Biochemist: This site on an IS110 family transposase from Streptococcus pneumoniae mixes tyrosines, greasy side chains and charges of both signs. How does a nanobody cover the nonpolar surface without stranding polar groups?

The target sequence is MDNQVDLKYYIWRYSHALCGIDVAKNKHDVTALNVSGKTVLKPLTFSNNKAGFELLDLSLRQLNQDYLIALEDTGHYAFNLLNFLHEQGYKVYTY

The starting nanobody, numbered sequentially, is EVKLVESGGGLVQPGGSLRLSCAASGSSSRFFIMGWYRQTPGKQRDLVADILSNGRTNYGDSVKGRFTISRDNTKNTVYLQMNSLKPEDTAVYYCYGVNVRFREYWGQGTQVTVSS

The two are predicted to dock like this:
């Protein structure tokens, strides 16, 4: 599906490219966009554990951009991921 | 099944006001972004306004200062207050939502006509 919604204003406003994480109990899915709003990291599933978080971190670092990471705070399922992201210095927007 | 339903369109005189609403149903997840585009026949859709779940807004240049977007996250609903309407505001207004995977969902549109 072509992206019809222009996200460049929010990228500019936050000075960061956009990354979204769909949180689940045992696994999470991540999608990342470039500064033009195009997908550069297809949905990648990672485990809700340290090894999965390190895979996420490595995958994002390879994209050579600062990311604002958005996720819905679904309670305890997101707790360890949020701690990891904070410890690594990511800018996180929870909603 | 996610469904977006617009309401509040209609016919109004220049200088008048309308309030559009758009409610999302069929999902327990909230949208990261909700907003409005509009389209006149033969033209591409133009951004009217959108809003993040934390209240940060973006407005198209032609409506800034006249239109106000707001949202109620508990109802997964977005509103557009349109004041000082002009004939050039005549269009089909489409509600949209963007989820955390950056998937786009669109309503079927509601007609707004500004005419004497």
């Amino acid at each position: 599906m072509d992206n019809q919604v222009d996200l460049k204003y929010y990228i500019w406003r936050y000075s960061h490219a956009l990354c979204g994480i769909d949180v689940a109990k045992n696994k999470h899915d991540v999608t990342a966009l470039n500064v033009s709003g195009k997908t550069v990291l297809k949905p990648l599933t990672f485990s809700n554990n340290k090894a999965g978080f390190e895979l996420l971190d490595l995958s994002l670092r390879q994209l050579n951009q600062d990311y604002l990471i958005a996720l819905e705070d679904t309670g305890h399922y997101a707790f360890n991921l949020l701690n990891f992201l904070h410890e690594q210095g990511y800018k996180v927007y929870t909603y | 099944e996610v469904k977006l339903v617009e309401s509040g369109g209609g016919l109004v005189q220049p200088g008048g006001s309308l309030r559009l609403s758009c409610a999302a149903s069929g999902s327990s997840s909230r949208f990261f972004i909700m907003g409005w585009y509009r389209q006149t026949p033969g033209k591409q859709r133009d951004l009217v306004a959108d809003i993040l779940s934390n209240g940060r807004t973006n407005y198209g240049d032609s409506v800034k200062g006249r239109f106000t977007i707001s949202r109620d996250n508990t109802k997964n609903t977005v509103y557009l207050q349109m004041n000082s309407l002009k004939p050039e505001d005549t269009a089909v207004y489409y509600c949209y939502g963007v989820n955390v995977r950056f998937r786009e969902y669109w309503g079927q549109g509601t007609q707004v006509t500004v005419s004497s």

Structural biologist: Single and paired mutations let us ask, comparing each mutant with the parent, the best design so far. Every structure and every verdict on binding is computed, not measured.

Biochemist: What about N58L+F102M? N58, in CDR2, rests against target Y9, and F102, in CDR3, against target L7, L18, C19, G20, T31 and L33.

Structural biologist: It is predicted to impair binding severely, and no reliable complex emerges. Methionine may fill that hydrophobic patch less well than a ring, but N58L could also be responsible.

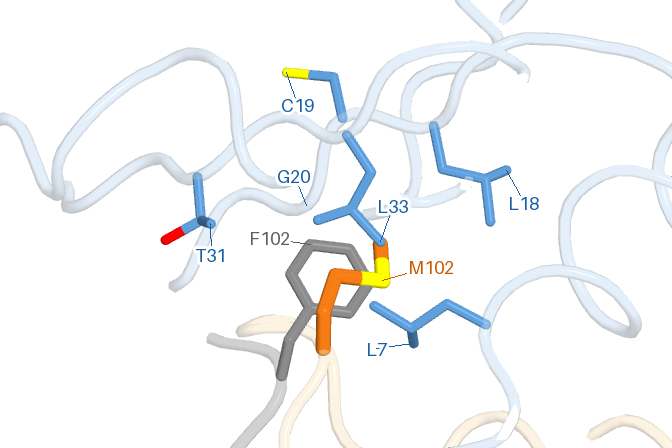
F102M by target L7, L18 and L33, with the old side chain gray, the new orange and target residues blue. Here and below, any dashes link polar atoms that lie close in one sampled model; the text follows the consensus of the predictions, so the two can differ.

Biochemist: And V98F+V100F in CDR3? V98 touches target V5, while V100 lies over target G20, I21, D22 and Y95.

Structural biologist: A large predicted loss, with the nanobody's placement uncertain. Perhaps the rings need more room than the valines leave.

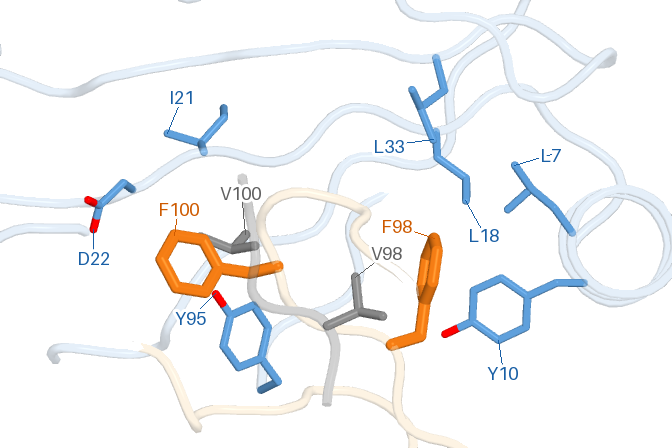
V98F+V100F near target Y10, I21, D22 and Y95.

Biochemist: I51L+E104I? I51, in CDR2, only grazes target Y10. E104, in CDR3, lines target N3, Q4 and V5, hydrogen-bonding to their stretch of backbone.

Structural biologist: That ranks far worse and gives no trustworthy structure. Losing glutamate's polar group is a plausible cause, though unseparated from I51L.

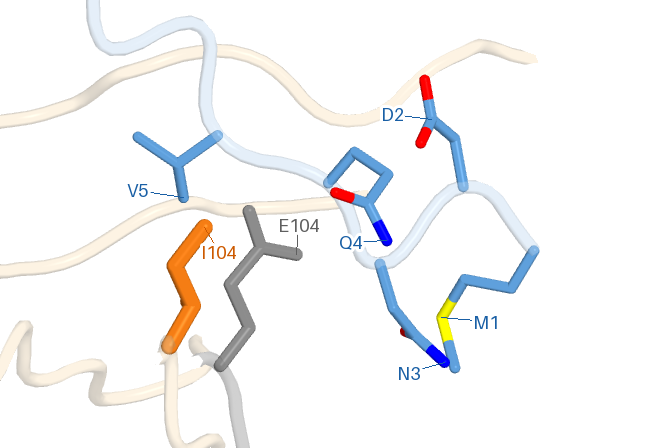
E104I beside target N3, Q4 and V5.

Biochemist: Take N54D+R101Q. N54, in CDR2, contacts target Y93, and R101, in CDR3, forms salt bridges with target D22 and D29.

Structural biologist: The pair is computed to be favorable and becomes the parent. D54 keeps the Y93 contact. Q101 gives up the salt bridges but hydrogen-bonds to target T31 and the backbone of G20 and D29. Those bonds may compensate, although contacts shift elsewhere too and neither mutation can claim the gain alone.

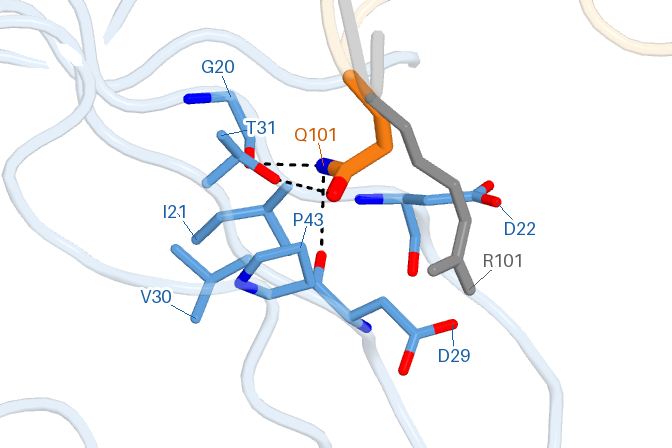
R101Q among target G20, D22, D29 and T31.

Biochemist: What does S53Y+D54W do in CDR2? S53 hydrogen-bonds to target Y14 and Y93 and touches Y95, while D54 sits against Y93.

Structural biologist: Predicted binding falls sharply, with no convincing arrangement. Two bulky aromatics may crowd the target's tyrosines.

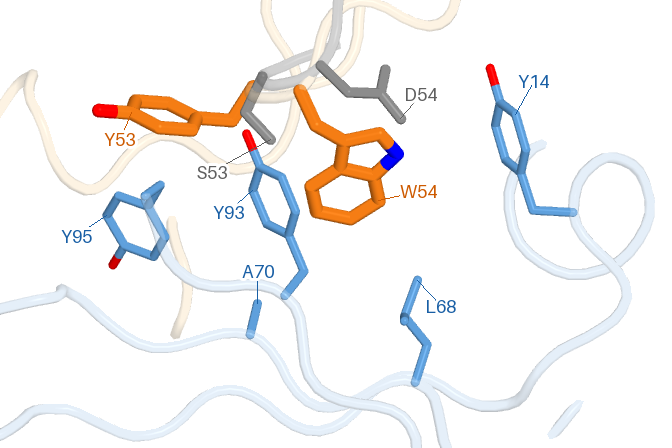
S53Y+D54W near target Y14, Y93 and Y95.

Biochemist: L52E+F102V? L52, in CDR2, leans on target R13 and Y14, and F102 now covers target L18, T31 and L33.

Structural biologist: This is computed to be strongly unfavorable, leaving no dependable model. Valine could underfill the ring's space, which would mask any benefit of an acid near R13.

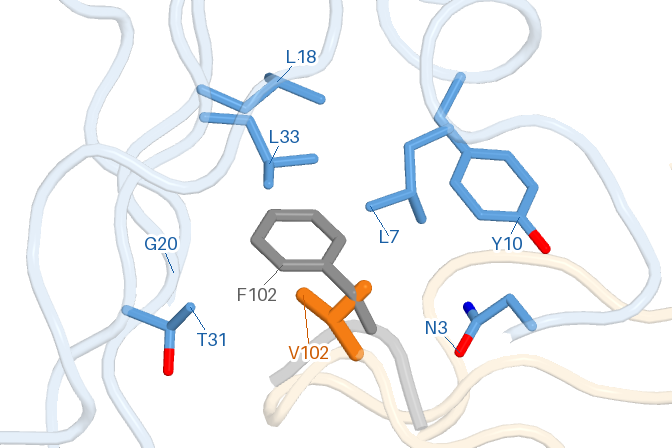
F102V, overlaid on the parent's pose, near target L18, T31 and L33.

Biochemist: And L52D alone, replacing that same leucine against target R13 and Y14?

Structural biologist: It is predicted to improve binding and is carried forward. D52 makes a salt bridge with R13 and a hydrogen bond with Y14, while binder I33 also reaches R13. A short carboxylate seems to suit these polar partners better than leucine does.

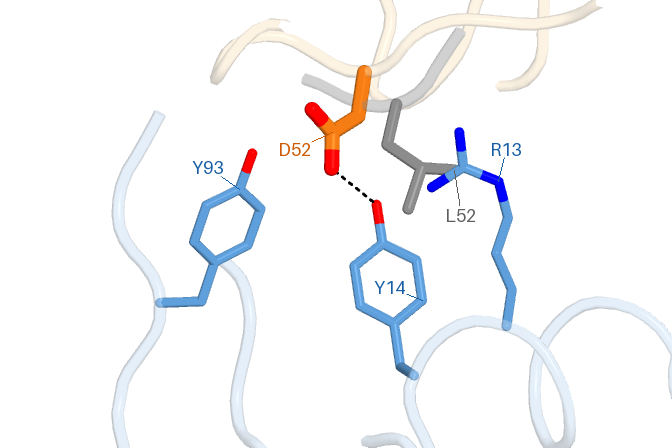
L52D beside target R13, Y14 and Y93.

Biochemist: Then D52F+F102Y? D52 holds target R13 and Y14, and F102 contacts target M1, Y10, L18 and L33.

Structural biologist: The mutant ranks much worse, without a credible pose. Phenylalanine cannot make the aspartate's polar bonds, and tyrosine brings a hydroxyl into greasy surroundings; either might be costly.

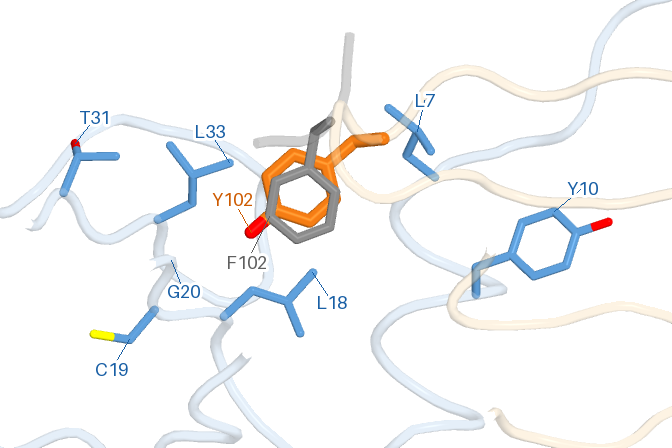
F102Y near target L7, Y10, L18 and L33.

Biochemist: I33A trims a CDR1 side chain lying against target Y10 and R13. What follows?

Structural biologist: A large predicted loss from one mutation, with no settled complex. Isoleucine's bulk probably fills space against that target helix or supports the nanobody's own loops.

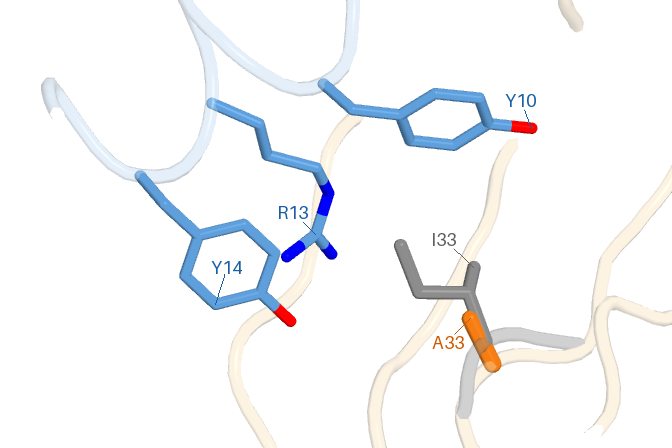
I33A, overlaid on the parent's pose, near target Y10, R13 and Y14.

Biochemist: How about I51R, where the isoleucine just brushes target R13?

Structural biologist: It is predicted to impair binding greatly, and the docking is unresolved. So faint a contact doesn't explain that. Position 51 usually faces into the nanobody fold, which arginine might disturb.

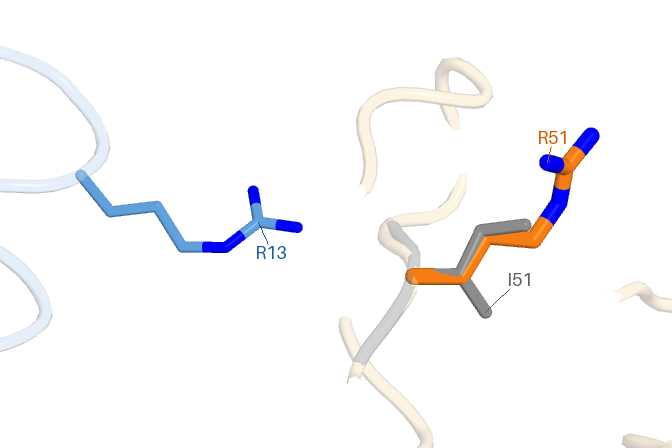
I51R, overlaid on the parent's pose, near target R13.

Biochemist: N58W+F102M? N58 now hydrogen-bonds to target Y9 and touches W12, while F102 still covers target L18 and L33.

Structural biologist: Computed to be highly unfavorable, with no reliable structure. Both mutants containing F102M also replace N58, so the blame remains unassigned.

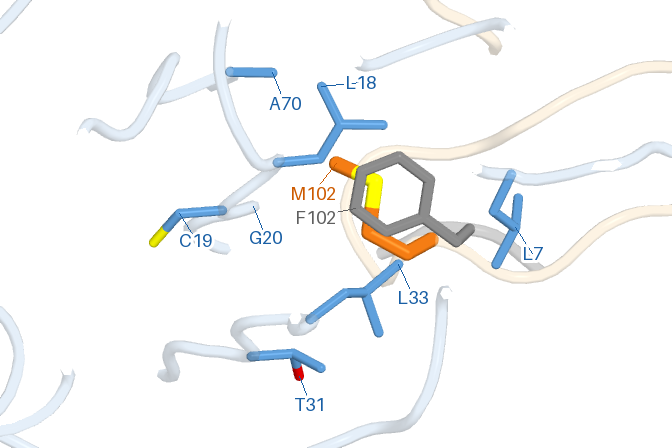
F102M near target L7, L18, T31 and L33.

Biochemist: Consider R30E+E104H. R30, in CDR1, forms a salt bridge with target E72 and bonds to the backbone of Y95. E104 runs along target N3 to V5.

Structural biologist: It ranks far below the parent, and its orientation is uncertain. Glutamate at 30 would likely repel E72, and histidine may not reproduce the hydrogen bonds at 104.

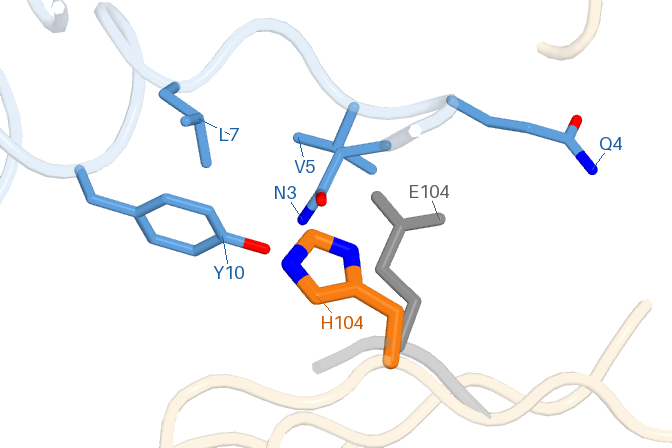
E104H, overlaid on the parent's pose, near target N3, Q4 and V5.

Biochemist: And D52S+F102I, altering the partner of target R13 and Y14 along with the ring on target L18 and L33?

Structural biologist: The predicted loss is large, with no believable complex. Serine lacks the charge and isoleucine the flat ring, and either could matter.

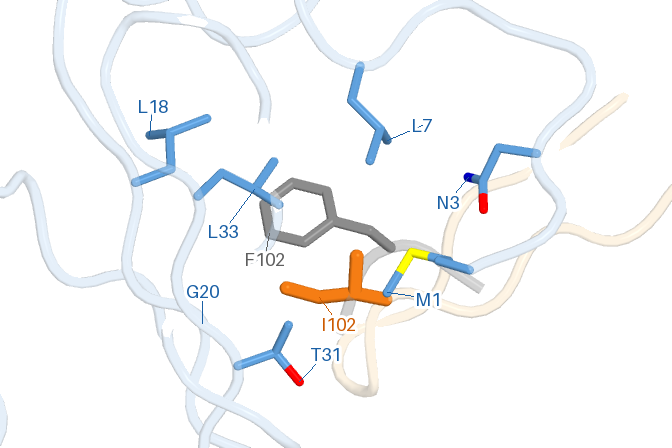
F102I, overlaid on the parent's pose, near target L7, L18 and L33.

Biochemist: What of D54Y by itself? The aspartate rests on target Y93.

Structural biologist: It ranks worse. Yet Y54 spreads across target Y93, T94 and Y95 and hydrogen-bonds to T94, so the contacts don't explain the result. A larger footprint needn't mean better predicted binding.

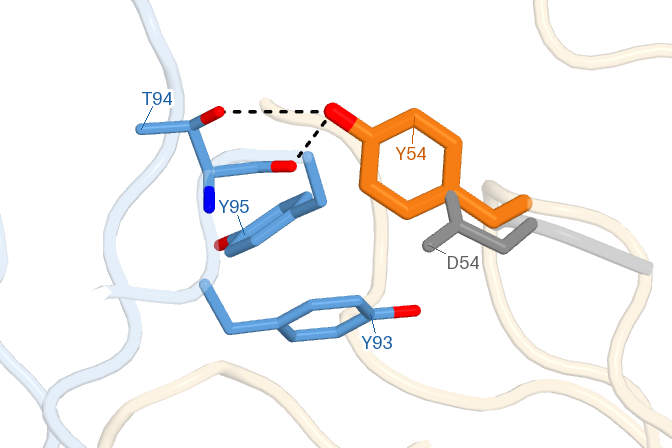
D54Y beside target Y93, T94 and Y95.

Biochemist: E104S shortens the residue that hydrogen-bonds to target N3 and the backbone of Q4 and V5. How does it fare?

Structural biologist: That is computed to be unfavorable. S104 hardly reaches target V5 and Y10, and binder F102 loses its backbone bond to N3, although binder W106 gains a bond there. Glutamate's reach and carboxylate together appear to secure the target's N-terminal segment.

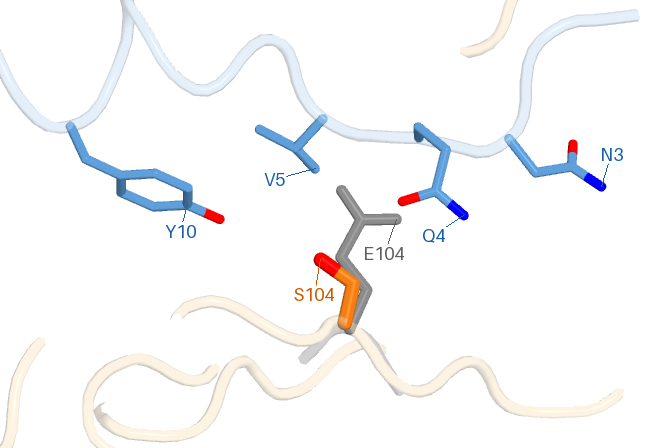
E104S near target N3, Q4, V5 and Y10.

Biochemist: F32L+D52L? F32, in CDR1, nestles among target Y14, A70, Y93 and Y95, and D52 pairs with target R13 and Y14.

Structural biologist: A steep predicted loss, with no dependable placement. Earlier designs docked with L52, which casts suspicion on losing the ring at 32, though that mutation isn't isolated.

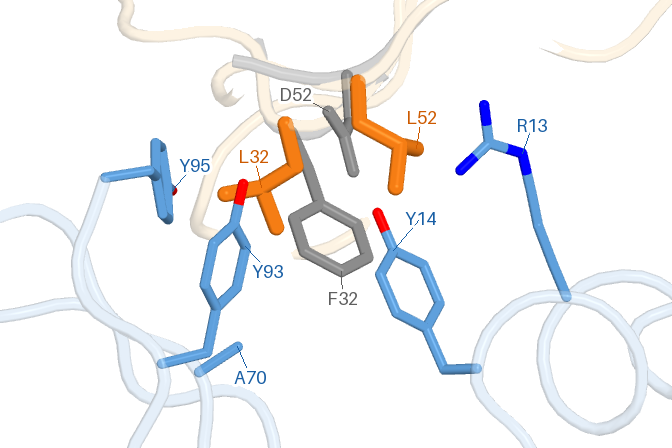
F32L+D52L, overlaid on the parent's pose, near target R13, Y14, Y93 and Y95.

Biochemist: And S53N+Q101M? S53 touches target Y95, while Q101 contacts target D22 and hydrogen-bonds to T31 and the backbone of D29.

Structural biologist: A predicted gain, and both mutations stay. N53 remains against Y95, and M101 stretches over target D22, D29, V30, T31 and P43. Binder F102 adds contacts with target L7 and T31, while D52 loses its salt bridge to R13. Broader nonpolar packing may help, but N53 could contribute too.

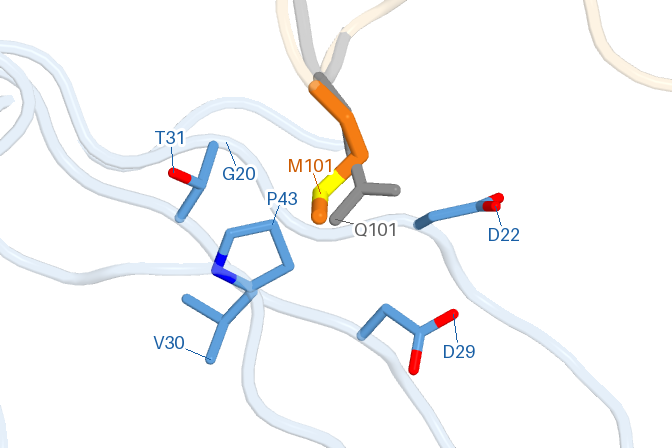
Q101M among target D22, D29, V30, T31 and P43.

Biochemist: Which design is best overall?

Structural biologist: That one, carrying L52D+S53N+N54D+R101M. It ranks far better than the start, with a confidently modelled interface.

Its sequence is EVKLVESGGGLVQPGGSLRLSCAASGSSSRFFIMGWYRQTPGKQRDLVADIDNDGRTNYGDSVKGRFTISRDNTKNTVYLQMNSLKPEDTAVYYCYGVNVMFREYWGQGTQVTVSS

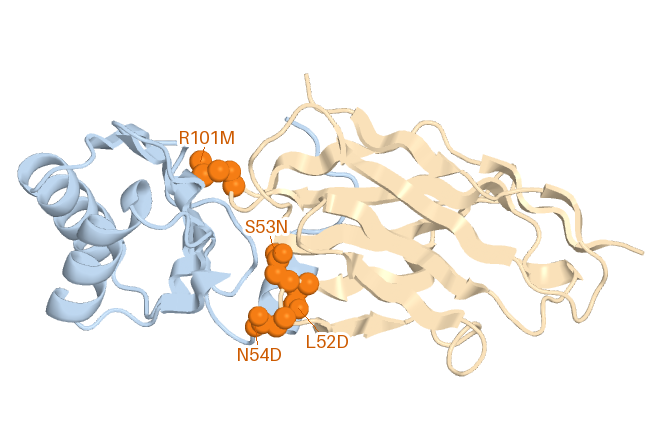
The final complex, target pale blue and binder pale orange, with side chains that differ from the start as orange spheres.

Biochemist: So what does this target want from a binder?

Structural biologist: The predictions favor a hydrophobic core with polar edges. Binder F32 sits among the target's tyrosines, I33 on Y10 and R13, V100 over G20, and F102 on the patch around L18 and L33. The evidence for I33 is direct, whereas the others changed only in pairs. At 101, an uncharged, flexible side chain serves despite the nearby target aspartates.

At the edges, they favor aspartate at 52 for target Y14, glutamate at 104 for the target's N-terminal backbone, and compact polar residues at 53 and 54. In the final model, binder R30 pairs with target E72, N58 bonds to Y9, and D50 takes over the salt bridge to R13. The predictions argue against shrinking I33 or E104, putting arginine at 51 or an aromatic at 54, and, less directly, replacing F102 or enlarging the valines at 98 and 100.